Side-chain edits to a minibinder against the methyltransferase RsmD

A binder for this site must cover small nonpolar side chains and exposed backbone while accommodating the charged arginines around them. The site spans a helix and neighboring loops of 16S rRNA (guanine(966)-N(2))-methyltransferase RsmD from Actinomycetota. Every structure and outcome described here is computed rather than measured.

Target sequence: MRIVAGRFGGRRLVAPPGRATRPTSDRVREALFSILGPLDGERVLDLFAGSGALGLEALSRGAASATLVERAPGALRALRANVEALGAPAEVVAADARSFLRSAREQGAEYDLVFLDPPYRAASGLGRDLELEPVLAAGARVVAESDRRSPLDLSLPVTDERRYGDTLIRIHTLP

Starting binder sequence: MKLTQEQIEQKIFTRAGRIAAAVYDALEEKGLKKKYLKDDDAFNGYAAYLFEEMLAQYNKENN

Backbone model:
Amino acid sequence: MRIVAGRFGGRRLVAPPGRATRPTSDRVREALFSILGPLDGERVLDLFAGSGALGLEALSRGAASATLVERAPGALRALRANVEALGAPAEVVAADARSFLRSAREQGAEYDLVFLDPPYRAASGLGRDLELEPVLAAGARVVAESDRRSPLDLSLPVTDERRYGDTLIRIHTLP
Amino acid sequence: MKLTQEQIEQKIFTRAGRIAAAVYDALEEKGLKKKYLKDDDAFNGYAAYLFEEMLAQYNKENN
């Protein structure tokens, strides 16, 4: 896969070993970031970073910062390799997403754009188990990527929804 | 100065990925496209292959 546009546009990313199935295609990422629009000044959080494709794309397109959370050792190896190879000013956090969110809340961290691209297993209920709202800035957007047969169920209002084959992308906004 | 095994493996993996990217970019630029050059699985397979070979060579030289 490649970064689509911006300062790292065209750069190849290594994937985590043993990935199961359906990585988000470069075309789906292109469409998503077209919908998101300009990212200058945005503080980005990628809670299931994997290779870092979403958070690194956001940095490439002008985001002010990106925090890339991942817990799996193989994914962390790929993520760290990609951040280093790009020279990207990203923060890599080796943590479980729930534990990270609790720590971020206690520190008063705020994010403008959050990506949720969790591994397959649990679609419904994950959004309720994640305490997102305390770390969202006013007007923040949460991008939930899921299999269209098992959508993520977040309590935040949906402001945009797109399908790309079996991939469902919802954008939620904090009023 | 002294790196842990995990740090050594990370450095080798990062370098293997950079080499794989450089090889694929050079072949693509020259127009020498095989079906493997367009497949993400082929690219990541090549990067993993380089990692294993480079790690094995490192272990030989440091034992």

The 63-residue binder meets the target with its first and third helices. The first runs from target Arg77 and Ala81 toward target Arg12 and Arg2, while the third faces target Met1, Arg12, Val14 and Ala15. Each mutant is made from the running best, initially the starting design, and compared with it.

G17F edits a first-helix glycine that only grazes target Val14. The mutant is superior by the score and becomes the running best. The new ring lies against target Leu13, Val14, Ala81 and Ala85, probably filling a space between loop and helix. Elsewhere, binder Phe51 gains contact with target Arg77, while binder Arg18 and Ala21 lose their packing against target Ala85 and Arg12, respectively.

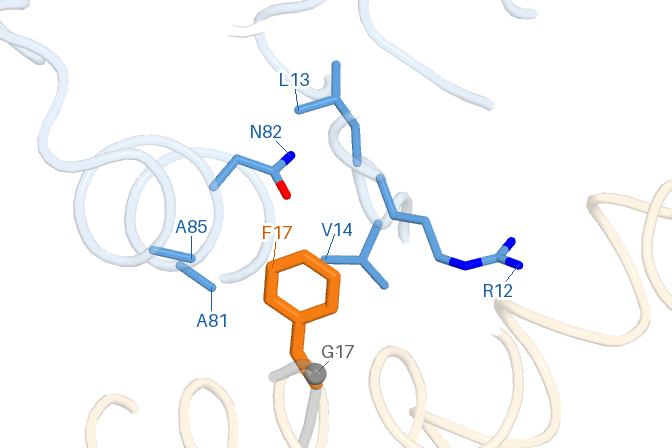
G17F is shown with the old residue in gray, the new side chain in orange and target residues, including Leu13, Val14, Ala81 and Ala85, in blue. Dashes in these pictures mark polar contacts in a single prediction; a bond that most other predictions lack is treated as absent in the text.

Q10A and F13V are made together. Binder Gln10 hydrogen-bonds to the backbone of target Arg77 and rests against Arg77 and Arg80, while binder Phe13 touches target Val14, Arg77, Ala78 and Ala81. The pair is computed to be highly unfavorable. No reliable binding arrangement emerges, possibly because both side chains are now too short to reach their partners.

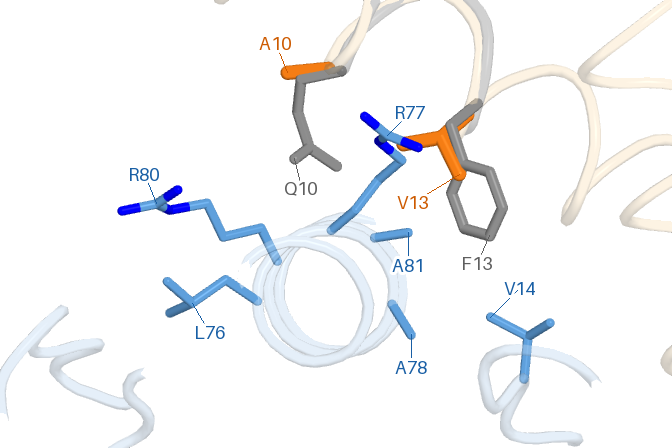
Q10A and F13V are overlaid on the earlier pose, near target Val14, Arg77, Arg80 and Ala81.

F13L replaces the same ring, and A47V enlarges a third-helix alanine at the edge of target Val14. This mutant is far inferior by the score, and its position on the target is uncertain. Leucine may fit poorly where a flat ring sat, but this mutant alone cannot separate the two edits.

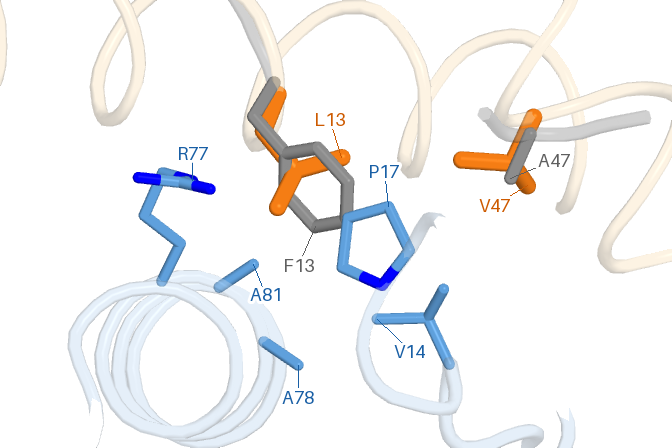
F13L and A47V appear with target Val14, Pro17, Arg77, Ala78 and Ala81.

Y24Q changes a first-helix tyrosine that leans on target Arg12. Predicted binding is essentially unchanged, and the edit is not kept. Binder Gln24 hydrogen-bonds to that arginine, while binder Thr14 loses packing against target Ala81 and Glu84, and binder Phe17 against target Ala85. The polar gain may roughly offset the lost packing.

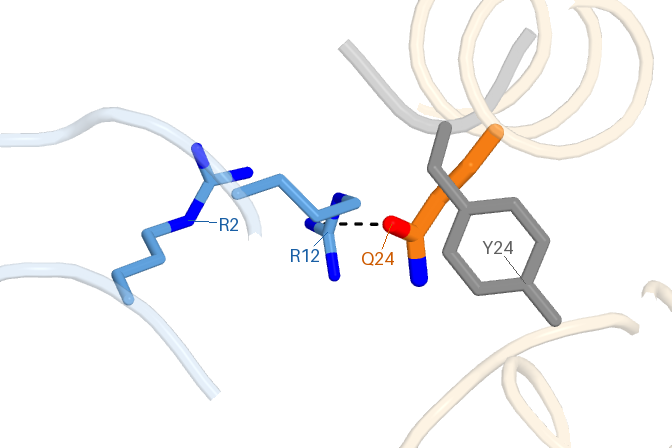
Y24Q is drawn beside target Arg2 and Arg12.

F13I and F43V replace two binder rings that flank target Val14, with Phe43 also touching target Arg12. Together they are predicted to weaken binding greatly. The complex is too uncertain to assign new contacts, although smaller, branched side chains would plausibly leave the target valine less well covered.

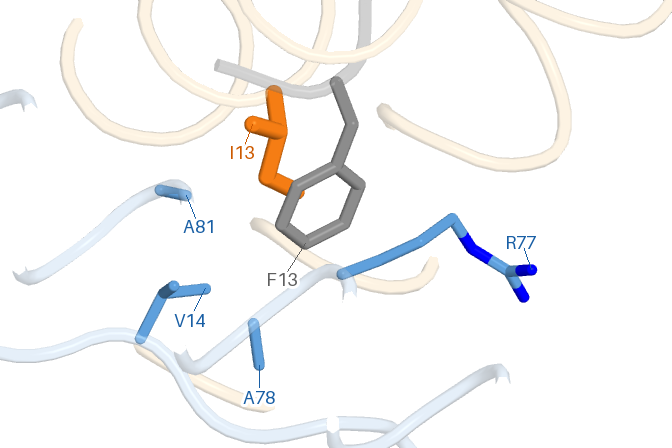
F13I is shown among target Val14, Arg77, Ala78 and Ala81.

F13E, made alone, puts a carboxylate in place of the ring that spans target Val14 and Arg77. The result is far inferior by the score, with no dependable placement of the binder. Despite the nearby arginine, burying a charge against valine and alanines probably costs more than an ion pair could return.

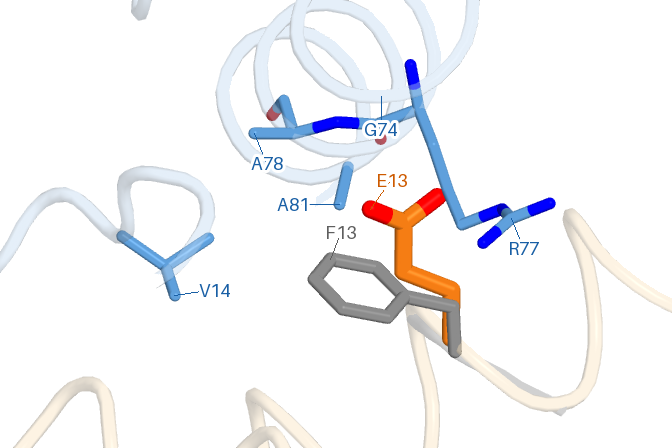
F13E is superimposed on the earlier pose, with target Val14, Arg77, Ala78 and Ala81.

R18T shortens a first-helix arginine that, in the running best, only brushes target Glu84 and Ala85. The edit is computed to be neutral and is not carried forward. Threonine makes no persistent target contact, and the arginine apparently had little to lose in this background.

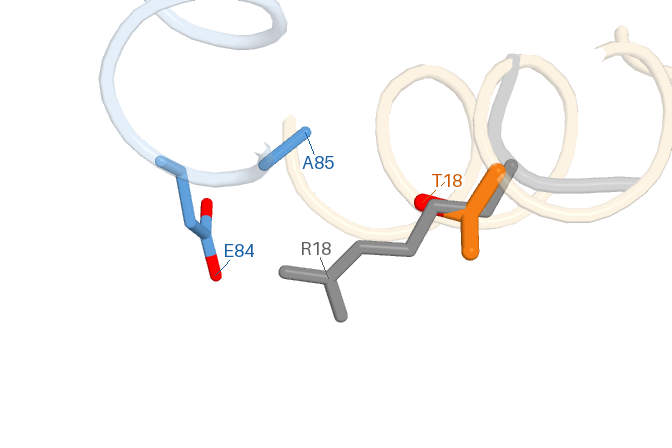
R18T appears next to target Glu84 and Ala85.

F17W enlarges the ring lying against target Leu13, Val14, Ala81 and Ala85, and N44I replaces a third-helix asparagine that hydrogen-bonds to the backbone of target Ala15. The combination is predicted to weaken binding sharply and yields no trustworthy complex. Tryptophan may be too bulky, and the isoleucine side chain cannot form hydrogen bonds, so either edit could be responsible.

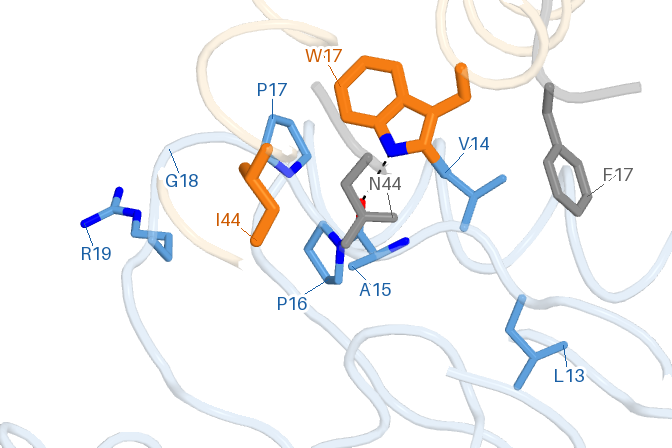
F17W and N44I are drawn along the target segment from Leu13 to Arg19.

Q10K alters the glutamine bonded to the backbone of target Arg77, while D25W replaces an aspartate that forms a salt bridge with target Arg12. By the score, this mutant is greatly inferior. Its contacts cannot be read reliably, but adding a positive charge and removing a negative one may both be costly on an arginine-rich surface.

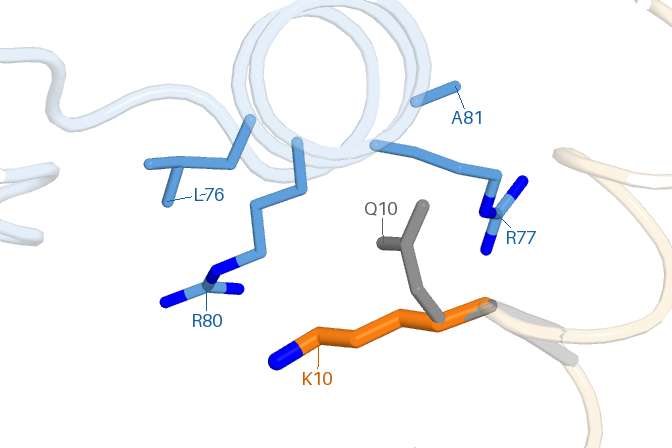
Q10K is laid onto the earlier pose beside target Leu76, Arg77, Arg80 and Ala81.

Q10E exchanges amide for carboxylate at the binder position touching target Arg77 and Arg80. This single edit is computed to be strongly unfavorable, and the binder has no well-defined placement. Glutamate resembles glutamine in shape and complements arginine in charge, but it cannot donate a hydrogen bond. The loss therefore suggests that donation to the target backbone matters more here than charge pairing.

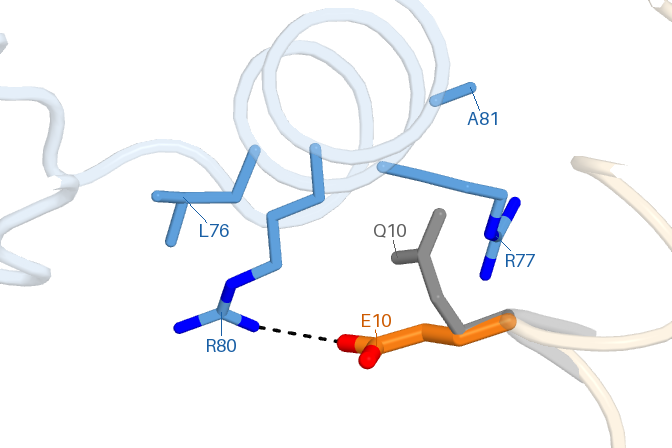
Q10E is shown with target Leu76, Arg77, Arg80 and Ala81.

E9Q neutralizes the first-helix glutamate that forms a salt bridge with target Arg77. The mutant is about level with the running best and is not adopted. Binder Gln9 makes only marginal contact with the arginine, and binder Thr14 loses its packing against target Glu84. The salt bridge seems to contribute little, perhaps because water competes for both charges.

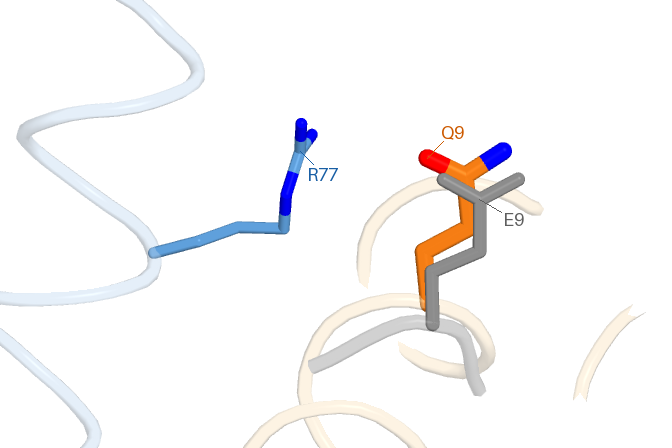
E9Q is drawn opposite target Arg77.

Q10N shortens the amide that reaches the backbone of target Arg77, and D25E lengthens the acid paired with target Arg12. A large weakening of binding is predicted, and no convincing interface is found. Both functional groups are preserved, so side-chain length probably matters at one position or both.

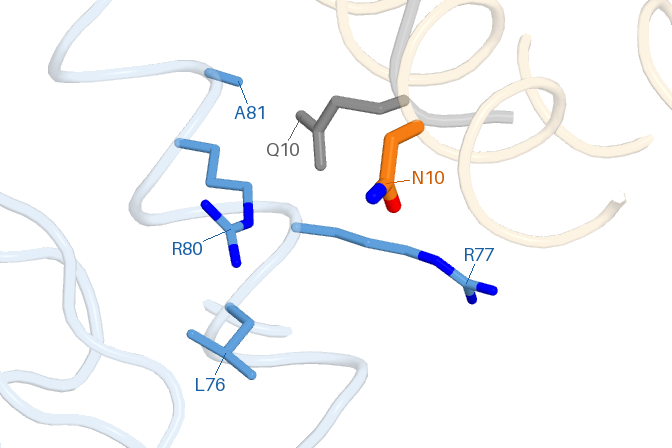
Q10N appears alongside target Leu76, Arg77, Arg80 and Ala81.

F13V, now on its own, replaces the ring that contacts target Val14, Arg77, Ala78 and Ala81. The mutant is far inferior by the score and cannot be placed with confidence. This edit is thus sufficient for a large loss even with binder Gln10 intact, presumably because valine cannot span the same surface.

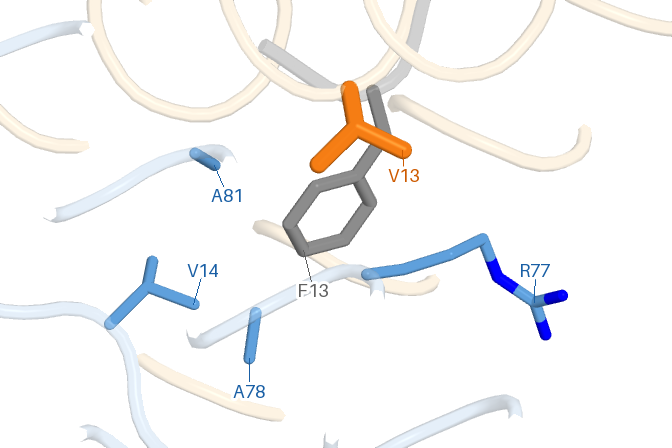
F13V is shown facing target Val14, Arg77, Ala78 and Ala81.

A47V, also on its own, enlarges the third-helix alanine that scarcely reaches target Val14. The edit is predicted to strengthen binding and joins G17F in the running best. Binder Val47 now sits against the target valine, likely burying more nonpolar surface. The earlier loss with F13L and A47V therefore points to the leucine, or to the combination.

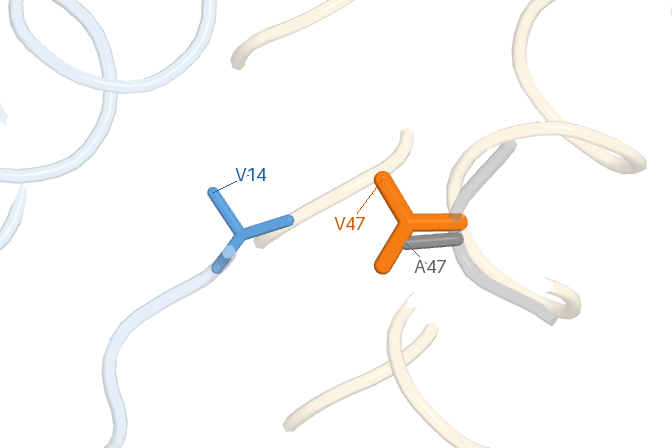
A47V is drawn with target Val14.

R18Y and G45S are introduced together. In the current running best, binder Arg18 forms a salt bridge with target Glu84, while binder Gly45, in the third helix, has no lasting target contact. The pair is computed to be favorable, and both edits are carried forward. Binder Tyr18 rests on target Ala85, and binder Ser45 lightly touches target Pro17. The gain could reflect the new ring packing, a steadier helix once glycine is replaced, or both.

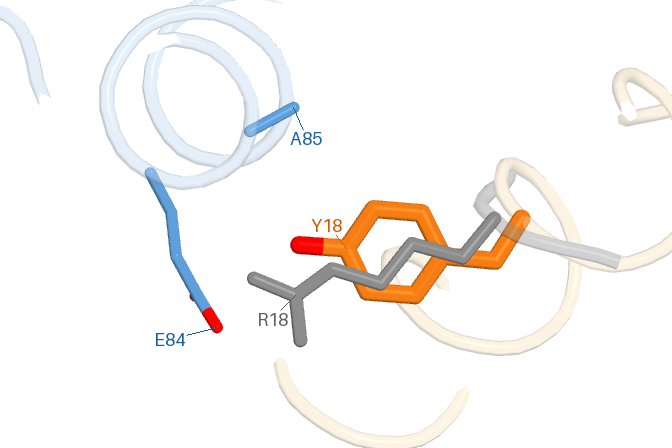
R18Y is shown beside target Glu84 and Ala85.

F17N puts an amide in place of the ring on target Leu13, Val14 and Ala81, and F43W enlarges the ring on target Arg12 and Val14. This mutant is greatly inferior by the score, and its binding geometry is unresolved. A polar group on a nonpolar patch and crowding by tryptophan are both plausible causes.

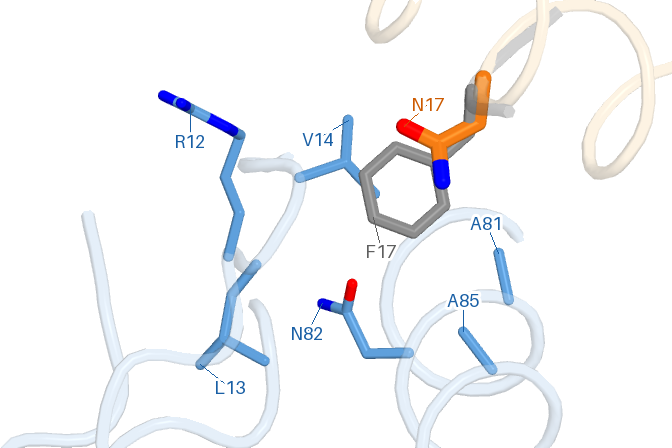
F17N appears among target residues including Leu13, Val14, Ala81 and Ala85.

F17G restores the starting glycine in place of the ring that touches target Leu13, Val14 and Ala81. The reversion is computed to be highly unfavorable and is not kept. Glycine again only skims target Val14, and binder Ala48 loses contact with target Pro17, although binder Thr14 regains target Glu84. Reopening the space between the target's loop and helix is the likely cause.

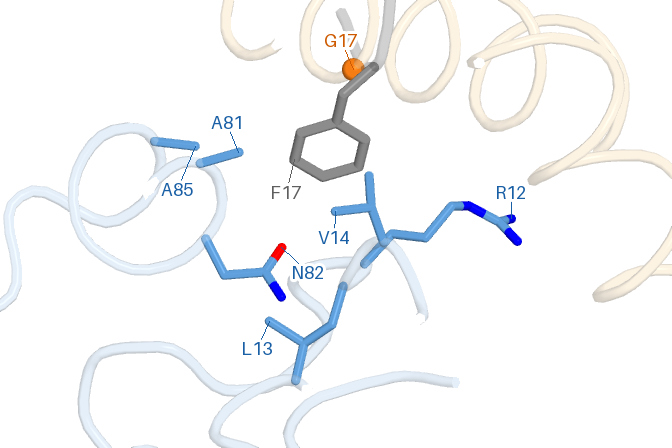
F17G is drawn with target residues including Leu13, Val14, Ala81 and Ala85.

The overall best design carries G17F, R18Y, G45S and A47V. It is far superior to the starting design by the score, and its interface is predicted with confidence.

Final binder sequence: MKLTQEQIEQKIFTRAFYIAAAVYDALEEKGLKKKYLKDDDAFNSYVAYLFEEMLAQYNKENN

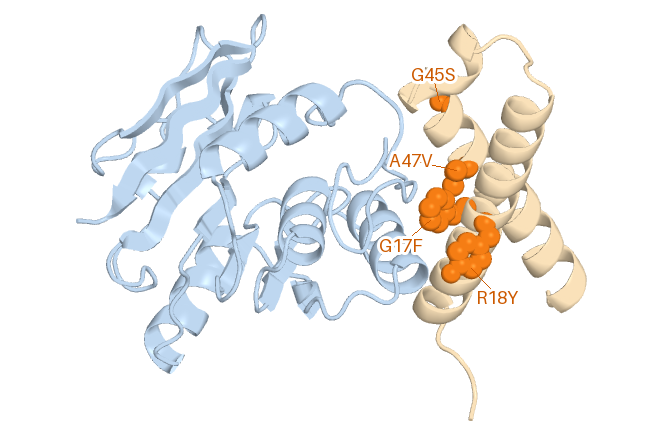
The final complex is shown with the target in pale blue, the binder in pale orange and the side chains that differ from the start as orange spheres.

The predictions favor a binder that surrounds target Val14 with nonpolar side chains and extends that cover to target Ala81. Binder Phe13 and Phe17 bridge the target's loop and helix, and valine suits binder position 47 better than alanine. Binder Phe43 belongs to the same cluster, although it is edited only alongside other positions. Binder Tyr18 and Ser45 are favored as a pair, with their separate contributions unknown.

Among the binder's polar residues, the clearest predicted preference is for Gln10, whose neutral amide reaches the backbone of target Arg77. The best design also retains hydrogen bonds from binder Asp40 and Asn44 to the target backbone, and salt bridges from binder Asp25 and Glu28 to target arginines, though none of these is tested alone. Binder positions 9 and 24 each tolerate glutamine. The predictions argue against replacing binder Phe13 with a smaller aliphatic or acidic side chain, removing the ring of binder Phe17, or trading the amide of binder Gln10 for a negative charge, even with target arginines close by.